Worked steps in binder design against the regulatory protein TetR

The target is the regulatory protein TetR from Bacillota, possibly a single domain of it. Proteins of the TetR family are best known as repressors that bind DNA and switch genes off. The binder is a small protein of 85 residues with three helices. All structures and binding outcomes here come from computation; nothing was measured in a laboratory.

Target sequence: MKYDLNNKTNRFAQRTLLAFSSSLMEILETKGFERITVGEICEACNYPRATFYNYFDDSYDLLNYCWIAMMQEIKVDDYPYMKPEERVYIIFERIYDYFDSYRERLGKIMMFNSLDGALVTSCNLFVKQQSSQIMMDCPYGDVHPIPHQLVAEHYSNTLQLIIEWCFLRKKIDSKEDALKYLHYLLRNIG

The site on the target joins two stretches of chain. One is the N-terminal segment, with Met1, Lys2, Tyr3 and Asp4 followed by Asn10, Arg11 and Phe12. The other runs from Asn46 to Asp57: a loop holding Tyr47 and Pro48, then helical residues including Arg49, Ala50, Thr51, Tyr53, Asn54 and Tyr55. The surface is therefore mixed, with aromatic rings, a proline, two arginines and an exposed aspartate.

Starting binder sequence: SKEARRRLRDRIIREQGRRVGEALNANEDVDEEEGEEALEAFYEASFRFERFFDDDGDGDDPEEFARLKRELDDAAEDAAEVLRR

In the starting model, helix 1 of the binder lies along both stretches. Its Asp10 forms a salt bridge with the target's Arg49, its Arg18 forms one with Asp57, and its Leu24 sits against Tyr3, Phe12, Asn54 and Tyr55. Helix 2 brings Phe47 to Tyr47 and Pro48, and Glu50 to Arg49. Helix 3 adds Leu83 against Phe12. Each step below changes the running best, which at first is this design.

Q: Following N27E, how does the binder compare with the running best in its predicted binding to the target?

A: It is predicted to bind better, so the change is kept. Position 27 is in the loop between helices 1 and 2. Asn27 has no steady contact with the target, while Glu27 forms a salt bridge with the target's Arg11 and rests against Phe12. The likely reason is that a longer side chain makes contact where the shorter one made none. Some contacts are lost elsewhere, including the salt bridge from the binder's Asp10 to Arg49, so the gain is not free.

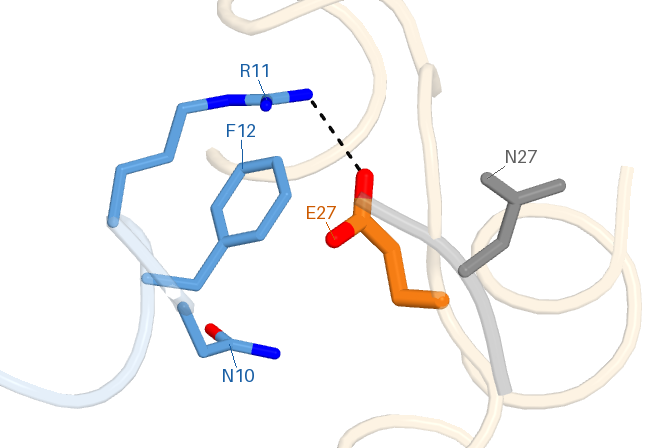
Close-up of N27E with the target's Asn10, Arg11 and Phe12 (old side chain gray, new one orange, target residues blue). Dashes in these pictures mark polar contacts in a single prediction; the discussion ignores those that don't recur across predictions.

Q: Could you be kind and say whether, after E27N and Y43D together, the binder is predicted to attach to the target better than before?

A: No, it is predicted to attach less well, and the running best stays as it was. E27N restores the original asparagine and gives up the contacts with Arg11 and Phe12. On helix 2, Tyr43 lies against the target's Tyr47 and Thr51; Asp43 instead touches Pro48 and hydrogen-bonds to Thr51. Undoing the earlier gain at position 27 probably accounts for at least part of the loss. Whether Y43D helps or harms cannot be read from this pair.

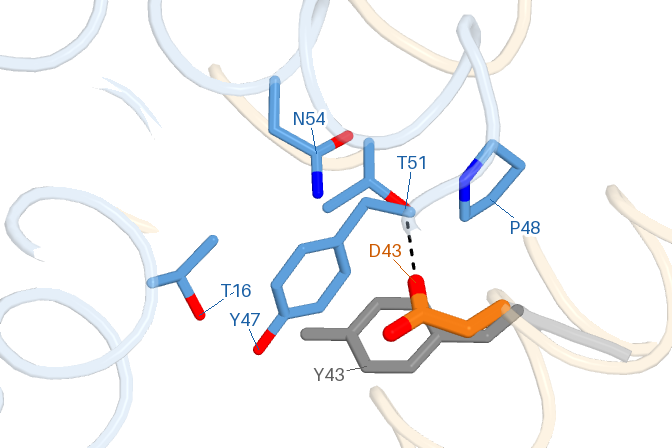
Close-up of Y43D with the target's Thr16, Tyr47, Pro48, Thr51 and Asn54.

Q: When you have a moment, I would like to know how the variant with G17E and E22Y compares with the running best in its predicted affinity for the target.

A: It falls far short in the prediction, and neither change is kept. Both positions are on helix 1. Gly17 only just meets the target's Ala50, Tyr53 and Asn54, and Glu22 rests on Met1. For the variant, the modelling gives no placement that can be trusted, so there are no new contacts to interpret. Both new side chains are larger than the old, and crowding is a plausible cause, but the pair does not show which one matters.

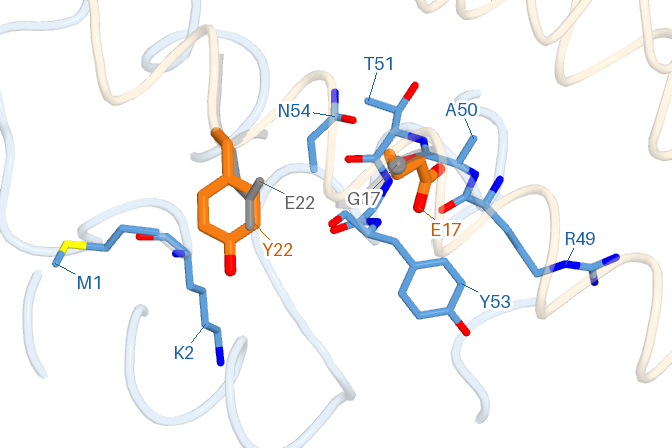
Close-up of G17E and E22Y, with the variant laid onto the earlier design's pose, and the target's Met1, Lys2, Arg49, Ala50, Thr51, Phe52, Tyr53 and Asn54.

Q: Following F47Q, how does the binder compare with the running best in its predicted binding to the target?

A: It is predicted to bind much worse, and the change is dropped. The binder's Phe47, on helix 2, lies against the target's Tyr47 and Pro48. Gln47 still reaches Pro48 but loses Tyr47, and the neighbouring Ser46 and Glu50 lose their contacts with Pro48 too. Elsewhere the Asp10 salt bridge with Arg49 returns, evidently without making up the difference. A flat aromatic ring probably suits this tyrosine and proline better than a polar amide.

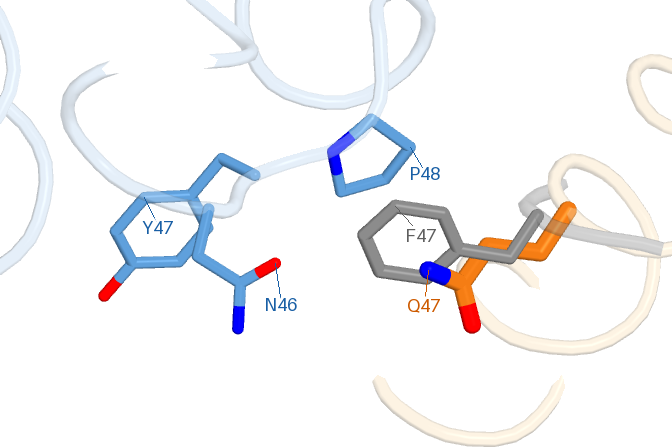
Close-up of F47Q with the target's Asn46, Tyr47 and Pro48.

Q: Could you be kind and say whether, after E22I, the binder is predicted to attach to the target better than before?

A: No, it is predicted to attach less well, and Glu22 stays. This helix 1 residue rests on the target's Met1, whereas Ile22 hardly meets it. The shorter, uncharged side chain seems to reach Met1 less well, despite being more hydrophobic.

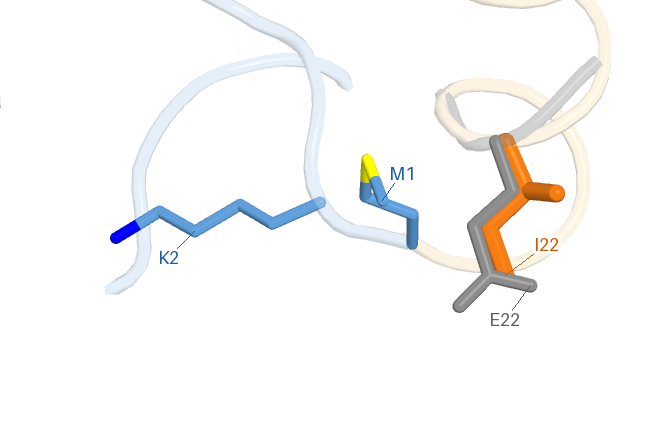
Close-up of E22I with the target's Met1 and Lys2.

Q: When you have a moment, I would like to know how the variant with Y43F and L83F compares with the running best in its predicted affinity for the target.

A: It falls far short in the prediction, and both changes are dropped. Tyr43, on helix 2, touches the target's Tyr47 and Thr51; Leu83, on helix 3, lies against Phe12. The model of the variant is too uncertain to show what either phenylalanine does. With two changes made at once and no dependable contacts, the cause stays open.

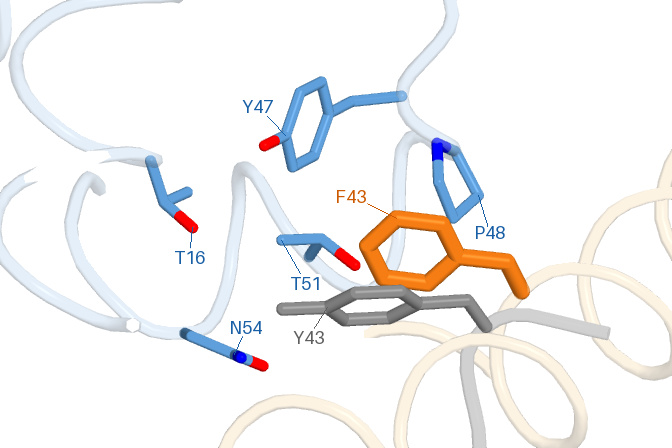
Close-up of Y43F with the target's Thr16, Tyr47, Pro48, Thr51 and Asn54.

Q: Following R18Q and E22D, how does the binder compare with the running best in its predicted binding to the target?

A: It is predicted to bind worse, and neither change is carried forward. On helix 1, Arg18 forms a salt bridge with the target's Asp57; Gln18, which has no charge, only grazes Asp57 and Tyr53. Asp22 keeps the contact with Met1 that Glu22 had. The lost charge pair may contribute, but the two changes are not separated here.

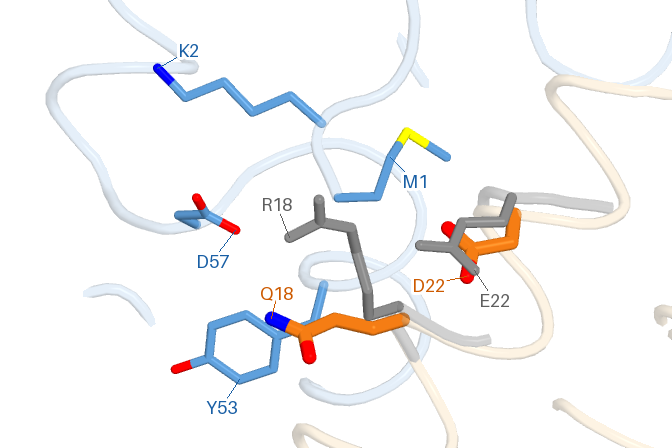
Close-up of R18Q and E22D with the target's Met1, Lys2, Tyr53 and Asp57.

Q: Could you be kind and say whether, after E50W, the binder is predicted to attach to the target better than before?

A: No, it is predicted to attach far less well, and Glu50 stays. This helix 2 residue lies against the target's Pro48 and Arg49, and its side chain hydrogen-bonds to the backbone of Arg49 and Ala50. No reliable placement emerges for Trp50. Tryptophan is bulky and cannot offer the negative charge that suits a site beside an arginine, which probably explains the drop.

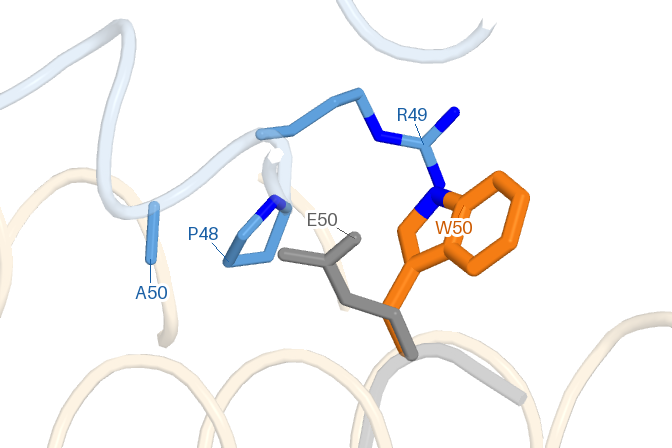
Close-up of E50W, with the variant laid onto the earlier design's pose, and the target's Pro48, Arg49 and Ala50.

Q: When you have a moment, I would like to know how the Y43N variant compares with the running best in its predicted affinity for the target.

A: It outperforms the running best in the prediction and takes its place. Tyr43 touches the target's Tyr47 and Thr51; Asn43 touches Pro48 and hydrogen-bonds to Thr51. A small polar side chain may simply fit better beside the threonine. In the loop region, the salt bridge with Arg11 passes from Glu27 to the binder's Glu32, and the backbone of Val30 loses its hydrogen bond to Arg11.

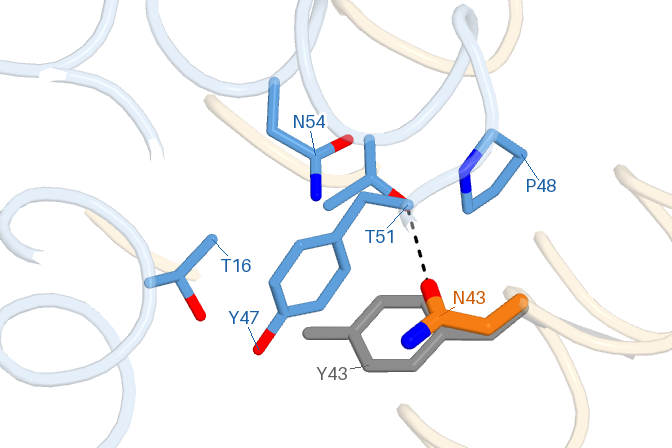
Close-up of Y43N with the target's Thr16, Tyr47, Pro48, Thr51 and Asn54.

Q: Following F52S and L72F, how does the binder compare with the running best in its predicted binding to the target?

A: It is predicted to bind better, and both changes are kept. Position 52, in a loop, has no steady contact with the target before or after. Position 72, on helix 3, has none as leucine, but Phe72 lies against the target's Ala50, perhaps because the larger side chain reaches it. The backbone hydrogen bond between Gly17 and Asn54 also appears, and the Arg11 salt bridge returns to Glu27. The pair shares the credit, since neither change is tried alone.

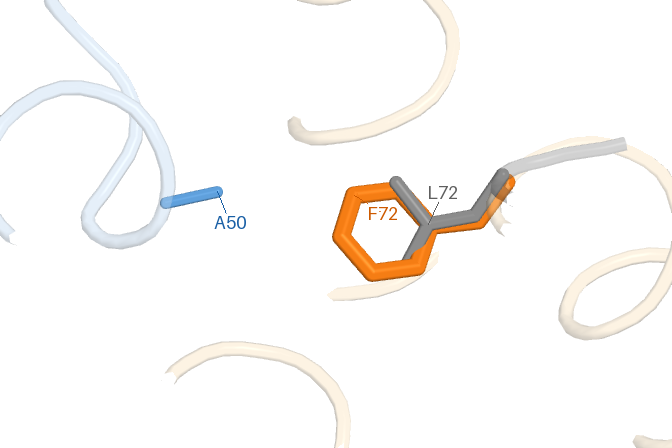
Close-up of L72F with the target's Ala50.

Q: Could you be kind and say whether, after G21L, the binder is predicted to attach to the target better than before?

A: No, it is predicted to attach far less well, and Gly21 stays. On helix 1, Gly21 only skims the target's Tyr3 and Asn54, while Leu21 presses on Lys2, Tyr3 and Asn54. Yet the backbone hydrogen bond between Gly17 and Asn54 is lost, as is Glu22's contact with Met1. The added bulk probably disturbs a close fit, so more contact at one residue need not mean a better interface.

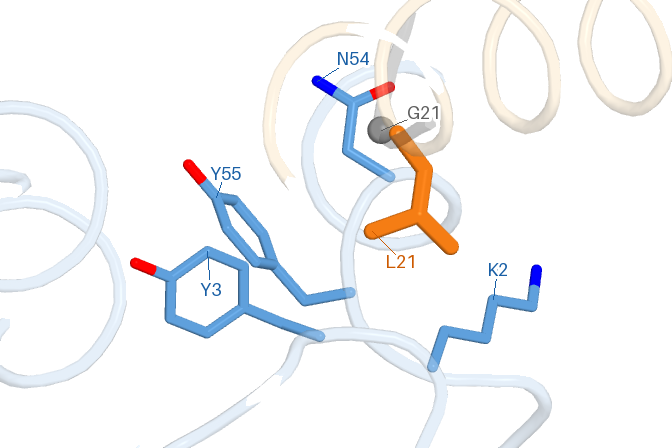
Close-up of G21L with the target's Lys2, Tyr3, Asn54 and Tyr55.

Q: When you have a moment, I would like to know how the variant with R18Q and L39Y compares with the running best in its predicted affinity for the target.

A: It falls short in the prediction, and neither change is kept. Gln18 loses the salt bridge with the target's Asp57. On helix 2, Leu39 lies against Phe12, but Tyr39 turns to Asn54, where it packs and hydrogen-bonds. Glu27 loses its contacts with Arg11 and Phe12 as well. Weaker cover of the hydrophobic Phe12 is a likely factor, though this pair alone does not divide the blame.

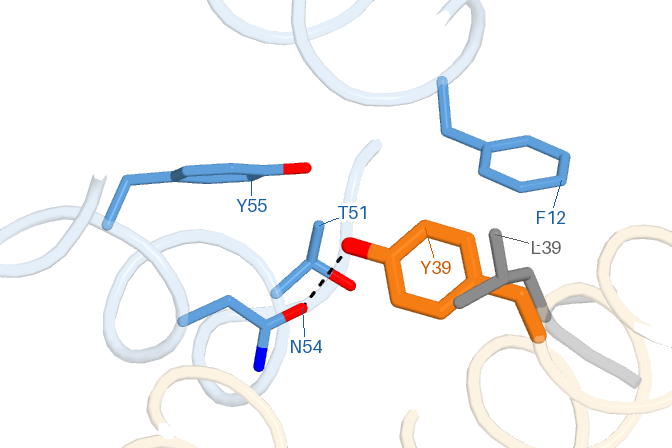
Close-up of L39Y with the target's Phe12, Thr51, Asn54 and Tyr55.

Q: Following E28R, how does the binder compare with the running best in its predicted binding to the target?

A: It is predicted to bind comparably, and the running best is left unchanged. Glu28, in the loop after helix 1, hardly meets the target's Arg11, and Arg28 has no steady contact. With so little contact to lose, even a reversal of charge appears to matter little.

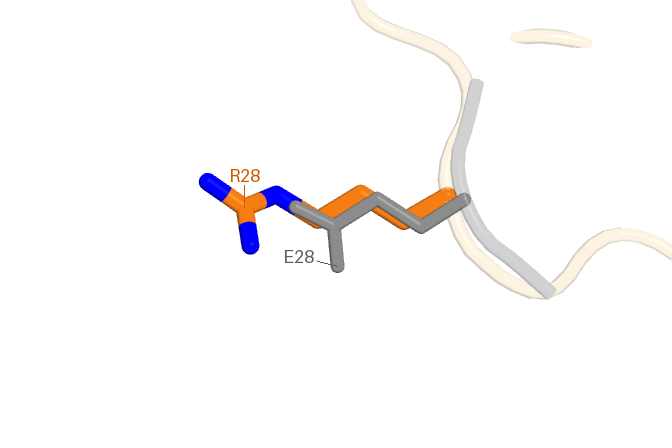
Close-up of E28R, with no target residue close enough to be drawn.

Q: Could you be kind and say whether, after E27T, the binder is predicted to attach to the target better than before?

A: No, about as before, according to the prediction, and Glu27 is retained. Thr27 gives up the salt bridge with the target's Arg11 but still rests on Phe12. Meanwhile the binder's Glu32 forms a salt bridge with Arg11, which probably offsets the lost charge.

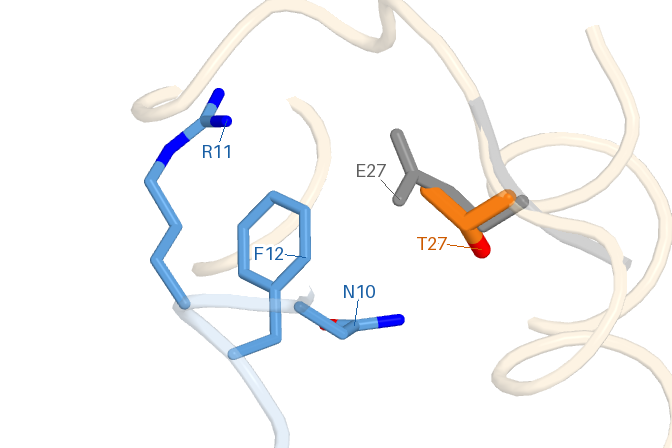
Close-up of E27T with the target's Asn10, Arg11 and Phe12.

Q: When you have a moment, I would like to know how the R18Q variant compares with the running best in its predicted affinity for the target.

A: It matches the running best closely in the prediction, and Arg18 is retained. Arg18 touches the target's Lys2 and forms a salt bridge with Asp57; Gln18 only brushes Tyr53 and Asp57. The salt bridge therefore seems to add little here, perhaps because it lies in reach of water.

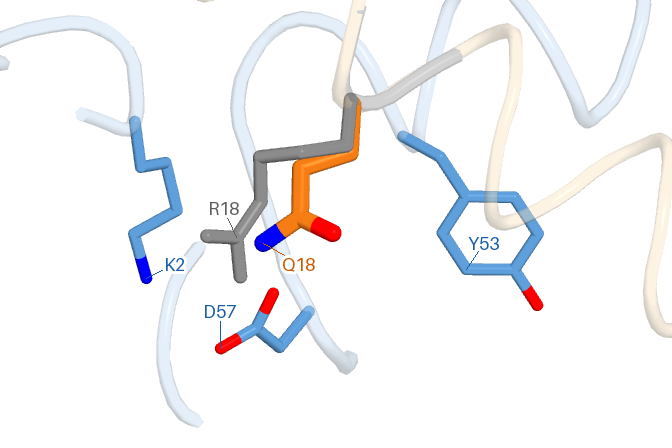
Close-up of R18Q with the target's Lys2, Tyr53 and Asp57.

The overall best is the design carrying N27E, Y43N, F52S and L72F, which is predicted to bind far better than the starting binder.

Final binder sequence: SKEARRRLRDRIIREQGRRVGEALNAEEDVDEEEGEEALEAFNEASFRFERSFDDDGDGDDPEEFARLKREFDDAAEDAAEVLRR

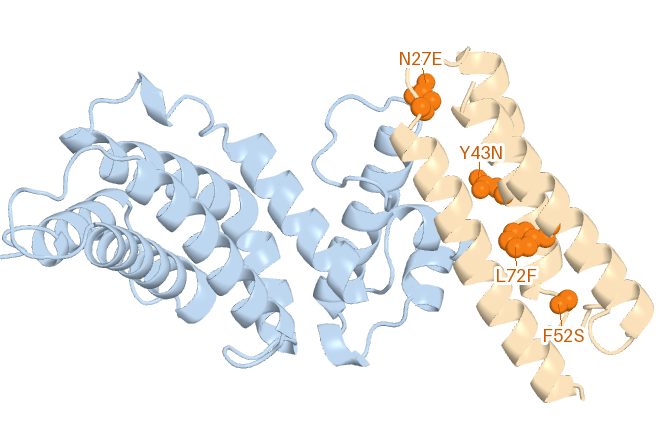
The whole final complex, with the target pale blue, the binder pale orange, and the side chains that differ from the start shown as orange spheres.

What does this target want from a binder? Around Tyr47 and Pro48, the predictions favor an aromatic side chain at binder position 47, where glutamine costs a great deal. Beside Arg49 they favor keeping the acidic Glu50 and avoiding tryptophan. Near Thr51 they favor the small, polar Asn43 over tyrosine; aspartate and phenylalanine were tried there only alongside other changes, so their own effects are unknown.

Around Arg11 and Phe12, position 27 should carry a side chain that reaches Phe12. Glutamate and threonine are predicted to do about equally well, so the salt bridge from this exact position is not essential. Leu39 also covers Phe12 and is best left alone: R18Q by itself changes little in the same design, so the loss seen when it is joined by L39Y points to the tyrosine.

Along helix 1, the predictions favor leaving Gly21 small and keeping Glu22 against Met1. Isoleucine at 22 is worse on its own, while tyrosine and aspartate there were tried only in losing pairs. Gly17 may need to stay small too, but that rests on one such pair. Positions 18 and 28 look tolerant, at least to the single changes tried. Phe72 adds a contact with Ala50, though its benefit cannot be separated from that of F52S. Asp10, Ile13, Arg14, Leu24 and Asn25 also touch the target in the final model, but they were never changed, so their importance is untested.